# Editing a minibinder against a DUF4296 protein

Our target is a DUF4296 domain-containing protein from Chitinophagaceae. The site we are looking at is a helical surface with a mix of hydrophobic and charged side chains.

Here is the target: MSKFRLVVILLFSLAACRSNSSKNGILVADSMKVVMWDMMRADEVYLRMTAKDSTAAKRKENIRLYEQVFAIHGITKKQFDSSYRYYASHPSDFKRLLDSLDTYATRERSRLFEKKYGEPK

And here is the starting binder, 87 residues long: MLEEKFKKEVKEAAKKYPEIIRKEAEDGADKLLKELDKKGVKLTEEKLDELKDIFSSFIKIAYKNSGNKEQIKQSYFFFLRFLDEIL

The predicted pose of the binder on its target:
């Protein structure tokens, strides 16, 4: 067995284990803030959908968009809900998370504005 | 007594924001108090300060992230989830 095959197998195993091993993991604040921000951006998409088609709310389009956010981040709904429960039950940590999210959201909004209207130079 | 203090503090925290944000903040505070009463949870001075700080953060985030009043209402869903977890 070559050392290259072992390395490739280990890399795939680490990725698979990370996905499987996160069911009880609590997202650290830096990760949680990015997930929550992406969910808020999914809310913006949802609002545009309901403006075009008022039945989108009945079809749970916001839930579907949240599931896409979870998939992008390699987490499950259960992991997100457990993490949110952890922060909600630890008010000092939650306040710190929300302050970090506010700062992150401000930076991301500025970046998106610059990308849309700003010159790259 | 503490409930009335909480409602006053939320109203003051929301005073500097547009009316739609103030209304959502006041409605959320009323929902919180109803959920606390329904679950038999008693407010303490310490718990009230924590709830005020968390609620103020959600108001600020909702204002910053909103492009319109519908986005403000969606940001309210995160506050409702917080209420469900602490109650």
């Amino acid at each position: 067995m070559s050392k290259f095959r072992l390395v490739v197998i280990l890399l795939f195993s680490l990725a698979a284990c990370r996905s499987n091993s996160s069911k009880n993991g609590i997202l650290v604040a830096d990760s949680m803030k990015v997930v929550m921000w992406d969910m808020m951006r999914a809310d913006e998409v949802y609002l545009r959908m309901t403006a075009k088609d008022s039945t989108a709310a009945k079809r749970k389009e916001n839930i579907r968009l949240y599931e896409q956010v979870f998939a992008i981040h390699g987490i499950t709904k259960k992991q997100f809900d457990s993490s949110y429960r952890y922060y909600a039950s630890h008010p000092s940590d939650f306040k710190r998370l929300l302050d970090s999210l506010d700062t992150y959201a401000t930076r991301e909004r500025s970046r998106l504005f610059e990308k849309k209207y700003g010159e790259p130079k | 007594m503490l409930e009335e203090k909480f409602k006053k503090e939320v109203k003051e925290a929301a005073k500097k924001y547009p009316e739609i944000i103030r209304k959502e903040a006041e409605d959320g505070a009323d929902k919180l108090l109803k959920e606390l009463d329904k679950k038999g949870v008693k407010l303490t001075e310490e718990k009230l300060d924590e709830l005020k700080d968390i609620f103020s953060s959600f108001i600020k985030i909702a204002y910053k992230n909103s492009g319109n009043k519908e986005q403000i209402k969606q940001s309210y869903f995160f506050f409702l989830r917080f209420l469900d977890e602490i109650l």

Every structure and binding effect here is a model's prediction, and none is an experimental finding. In each round, a script edits the best binder so far, our working design, and we compare the result with it. At the outset, the model cannot place the binder on the target with confidence.

## Binder helices 3 and 4

Round 1 pairs F to K at position 58 with E to P at position 85, and predicted binding is reduced. One edit replaces a ring in helix 3 with a charge, and the other stiffens a loop. With no reliable pose, we cannot say which matters.

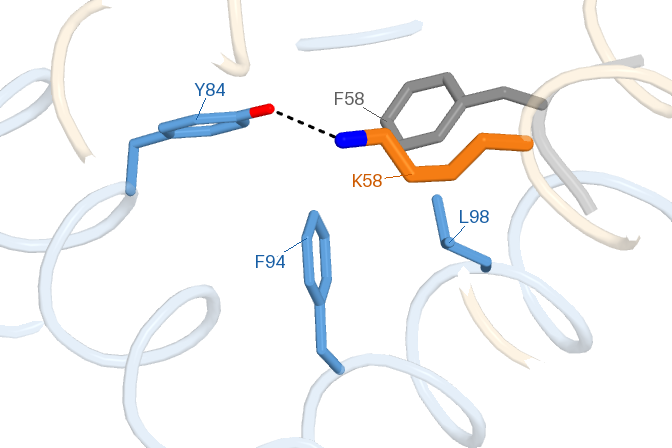
F to K at binder position 58, with the old side chain in gray, the new one in orange, and target Y84, F94 and L98 in blue. Each close-up shows one of several predicted models, with close polar atoms joined by dashes; the text counts only contacts that most of the models share.

Round 2 tries F to I at position 58 and I to K at position 61. The pair is predicted to be harmful. Helix 3 becomes less hydrophobic, which may be the cost, but the placement is too uncertain to tell.

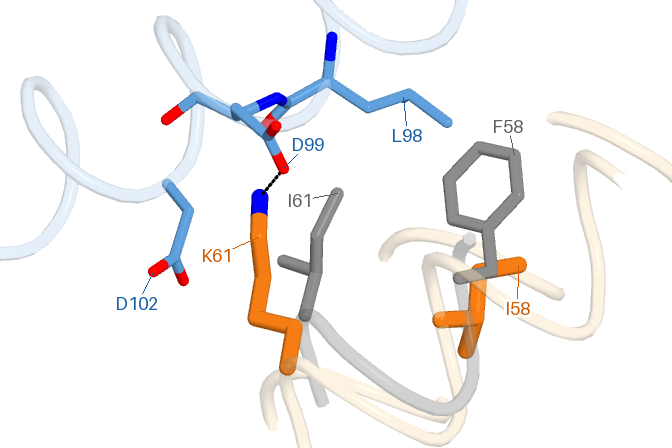
The edits to I at 58 and K at 61 near target L98, D99 and D102, with the old binder laid onto the new pose.

In round 3, N to Y at position 68 leaves predicted binding essentially unchanged. A ring in this loop does not settle the pose, and we keep the asparagine.

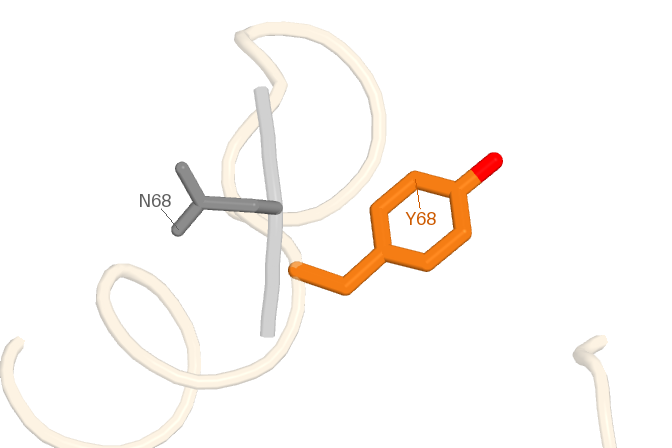
N to Y at 68, with the old binder laid onto the new pose and no target residue close enough to draw.

With S to P at position 57, in round 4, the design is less likely to bind, by the model. We have no trustworthy contacts, but proline lacks the backbone NH that a helix needs, so it may disrupt helix 3.

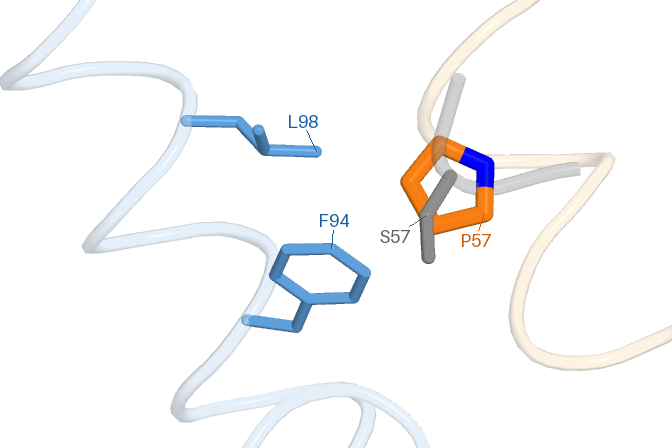
S to P at 57 near target F94 and L98, with the old binder laid onto the new pose.

Round 5 makes F to Y at position 58, and predicted binding is reduced. The only addition is a hydroxyl. Perhaps this position needs a wholly nonpolar ring, though the pose remains uncertain.

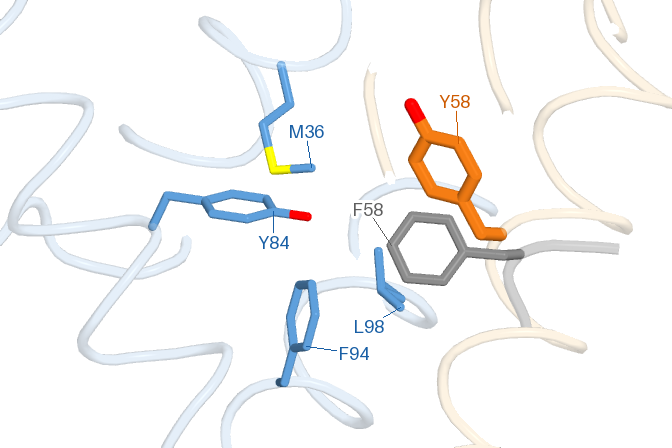
F to Y at 58, with target M36, Y84, F94 and L98.

Round 6 moves to helix 4, with E to W at position 70 and Q to I at position 74. Together they are predicted to be harmful. Both trade polar groups for hydrophobic bulk, and there is no dependable interface to explain the result.

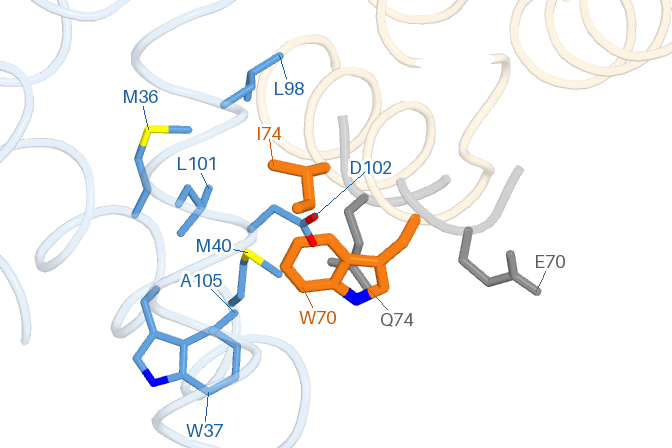
The edits to W at 70 and I at 74, with target residues including W37, M40 and L101, and the old binder laid onto the new pose.

## The end of helix 3

In round 7, N to K at position 65 is predicted to be harmless, but no real help. The long, positive side chain leaves the pose unresolved, so our working design is still the starting sequence.

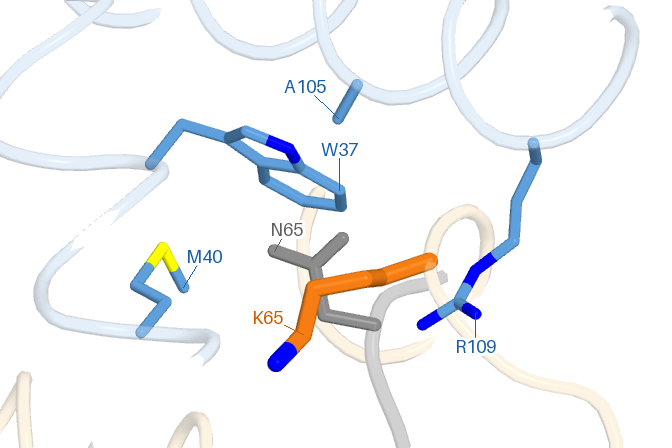
N to K at 65, with target W37, M40, A105 and R109.

Round 8 combines K to R at position 64 with N to H at position 65. Predicted binding is greatly improved, and we now have a confident pose. Binder R64 lies against target D102, forms a salt bridge with it, and makes hydrogen bonds to T106 and, through the backbone, R109. Binder H65 packs against target W37, A105 and T106, and hydrogen bonds to R109 and to both the side chain and backbone of D102.

Arginine spreads its charge over several donors, and histidine offers a flat ring with polar nitrogens, so both plausibly suit this partly polar patch. This round cannot divide the credit. We carry both forward.

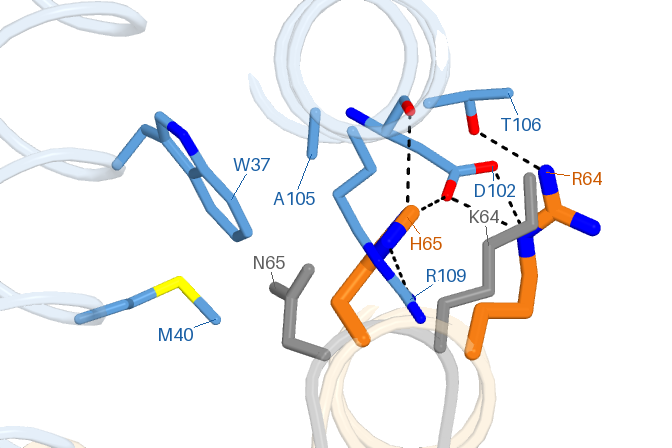
K to R at 64 and N to H at 65, with target W37, M40, D102, A105, T106 and R109.

## The hydrophobic face

Round 9 makes I to L at position 54, and the design is more likely to bind, by the model. The isoleucine touches target F94, K95 and L98, while the leucine touches only F94, so local contacts do not explain the gain. Elsewhere, binder Q71 gains a hydrogen bond to the backbone of target M40, and binder F82 reaches D81. Leucine may sit better in the helix and let the binder settle. It joins the working design.

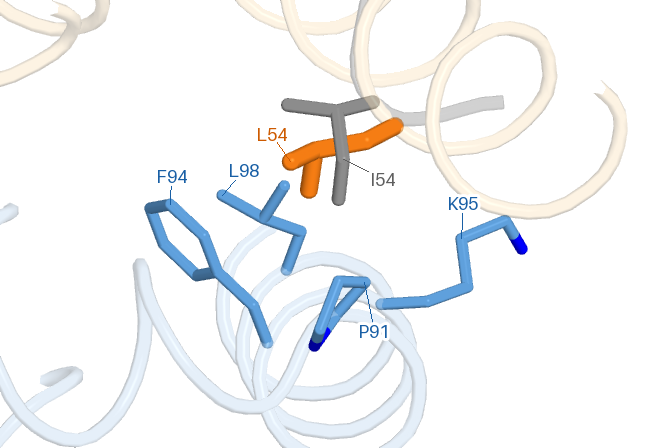
I to L at 54, with target P91, F94, K95 and L98.

In round 10, L to F at position 54 comes with F to L at position 82, and predicted binding is sharply reduced. Before, binder L54 rests on target F94, and binder F82 on D81 and Y84. After, the model can no longer place the binder reliably. Crowding at 54 or the missing ring at 82 could be responsible.

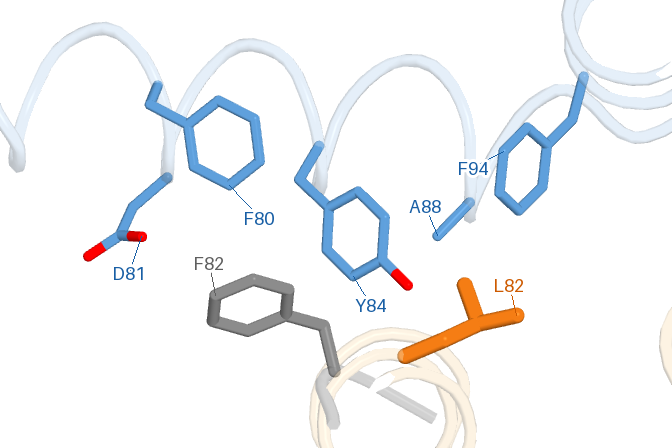
F to L at 82, with target F80, D81, Y84, A88 and F94.

Round 11 brings Q to K at position 74 and F to M at position 78, a pair predicted to be harmful. The lysine keeps the glutamine's contact with target D43 and adds Y46. The methionine keeps M39 and M40 and gains a backbone hydrogen bond to Y84, but gives up M36 and F80. Binder F79 also leaves target M40. A flexible chain may fill this patch less well than a ring, though the lysine could share the blame.

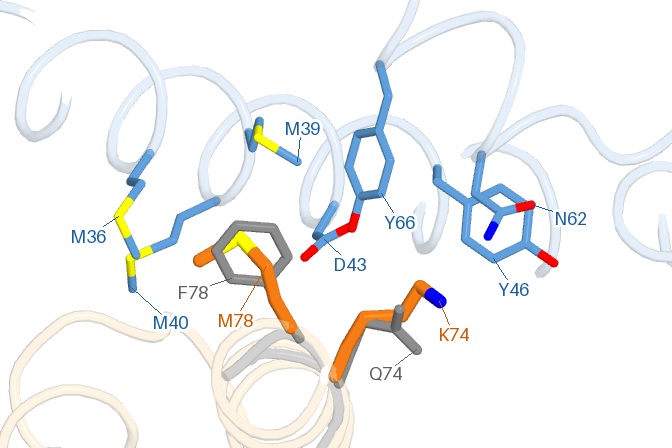
Q to K at 74 and F to M at 78, with target residues including M36, M39, M40, D43 and Y46.

With F to G at position 58, round 12 reduces predicted binding. The ring covers target F94 and L98, whereas glycine only grazes L98. Contacts shift along helix 3, and binder F78 and F79 both lose target M40. Taken with the tyrosine result, this suggests that the position needs both bulk and a nonpolar surface.

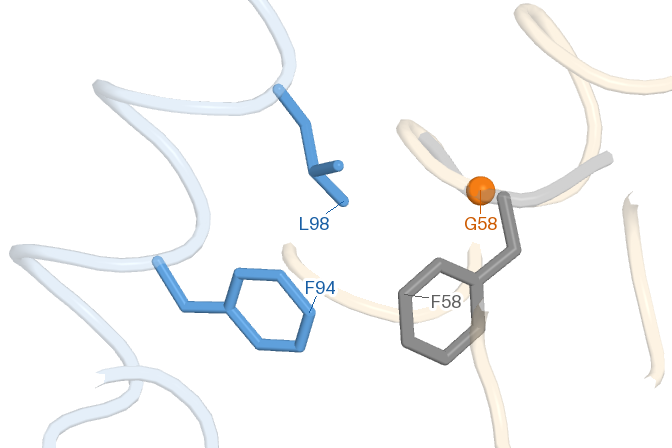
F to G at 58, with target F94 and L98.

Round 13 makes F to V at position 79, which is predicted to be very harmful. The phenylalanine reaches target M36, M40, L98 and L101, and its backbone hydrogen bonds to Y84. Valine merely brushes Y84. It is hydrophobic too, but apparently too short to bridge these separate stretches of the target.

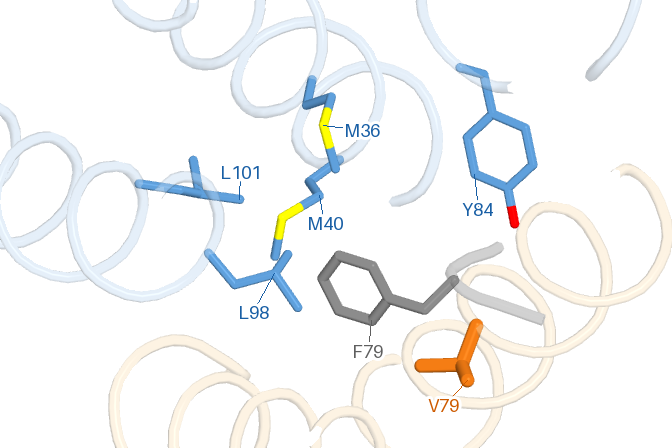
F to V at 79, with target M36, M40, Y84, L98 and L101.

In round 14, S to A at position 57 improves predicted binding. Serine contacts target L98, and alanine contacts both L98 and K95. Binder K60 gains a salt bridge to target D99 and binder R64 packs against D102, although the Q71 hydrogen bond and the contact from binder F78 to target F80 disappear. Alanine favors a helix, unlike proline, and its methyl probably suits these neighbors better than a hydroxyl does. We keep it.

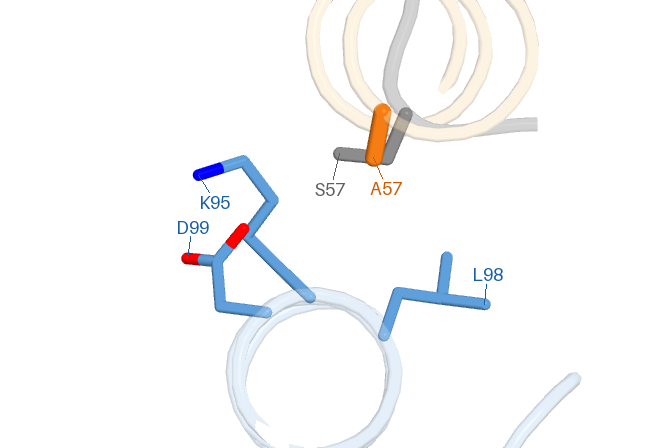
S to A at 57, with target K95, L98 and D99.

## The rim and the center

Round 15 takes H to N at position 65, restoring the original residue, and the design is far less likely to bind, by the model. Asparagine keeps only the contact with target W37. The packing against A105, T106 and R109 goes, as do the hydrogen bonds to D102 and R109. Binder R64 is still present, so this isolates the histidine. Its compact, polar ring seems to supply a fit that neither asparagine nor lysine offers.

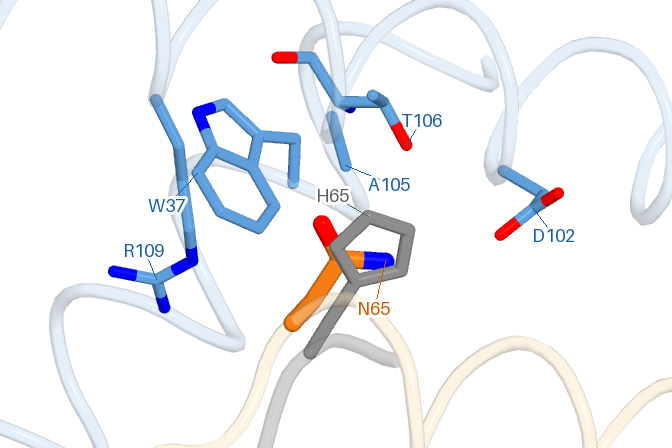
H to N at 65, with target W37, D102, A105, T106 and R109.

Round 16 joins F to Y at position 58 with F to S at position 78, and predicted binding is greatly reduced. The tyrosine holds target L98 but loses F94. Serine makes no lasting contact where the ring had met M36, M39 and M40, and binder Q74 leaves target D43 and L47. New contacts along helix 3 do not compensate. Both edits make hydrophobic positions more polar, and either could contribute.

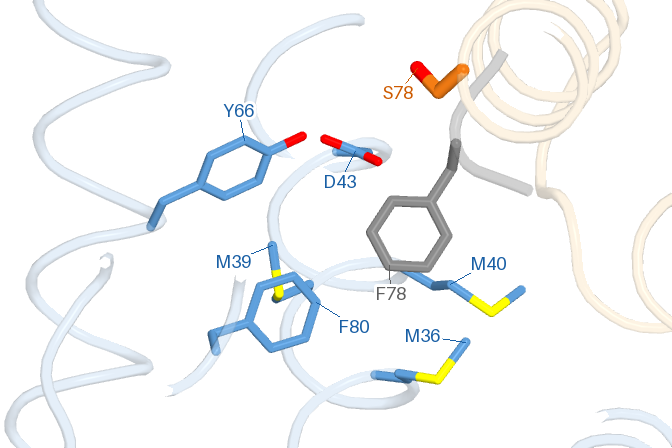
F to S at 78, with target M36, M39, M40, D43, Y66 and F80.

In round 17, D to E at position 53 and S to F at position 66 are together predicted to be helpful. Either acid at 53 only skims target K95. In the loop, serine has no stable partner, while phenylalanine settles against target W37 and M40. Binder F78 also gains contact with target Y84. The added ring is the likelier explanation, but neither edit is tested alone. Both are carried forward.

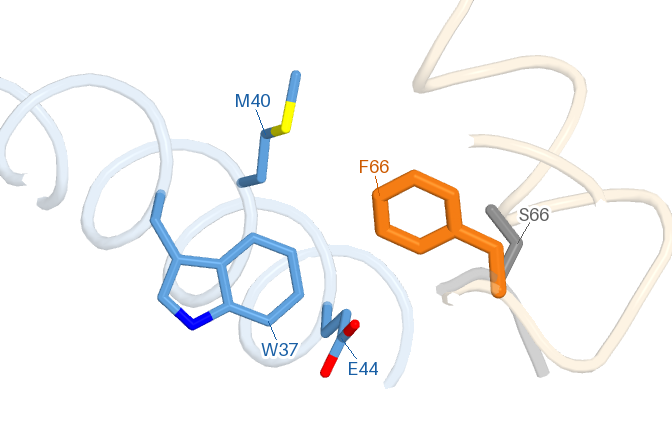
S to F at 66, with target W37, M40 and E44.

## What this target wants

That brings us to the best design overall. It carries E53, L54, A57, R64, H65 and F66, has a confident modelled interface, and is predicted to bind far better than the start.

Here is its sequence: MLEEKFKKEVKEAAKKYPEIIRKEAEDGADKLLKELDKKGVKLTEEKLDELKELFSAFIKIAYRHFGNKEQIKQSYFFFLRFLDEIL

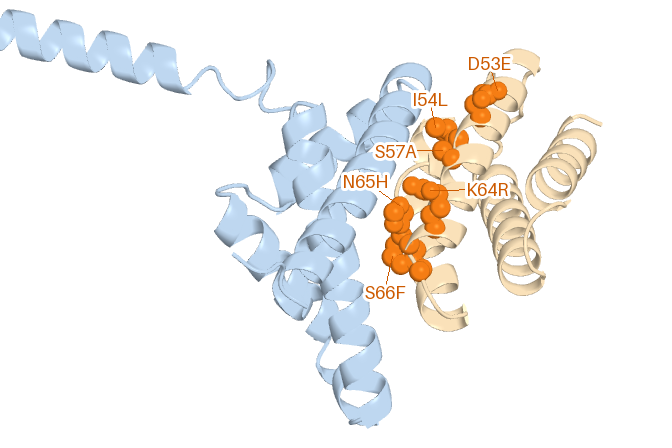
The final complex, with the target in pale blue, the binder in pale orange, and side chains that differ from the start as orange spheres.

The predictions favor a center of large, nonpolar rings. Binder F58 covers target F94 and L98, F79 links M40 to L98, and F78 lies on M36, M39, M40 and Y84. Single edits support the rings at 58 and 79, while the evidence at 78 comes from pairs. So does the evidence for binder F66 against target W37 and M40, and for binder F82 against D81, Y84 and R85.

Along helix 3, the model favors leucine at 54 and alanine at 57, both beside target K95. At the polar rim it favors histidine at 65, packing against target W37 and hydrogen bonding to D102. Binder K60 and R64 answer the negative charges of target D99 and D102, although neither is tested alone.

By the same predictions, avoid shrinking the central rings or making them polar, putting proline at 57, or giving up the histidine at 65.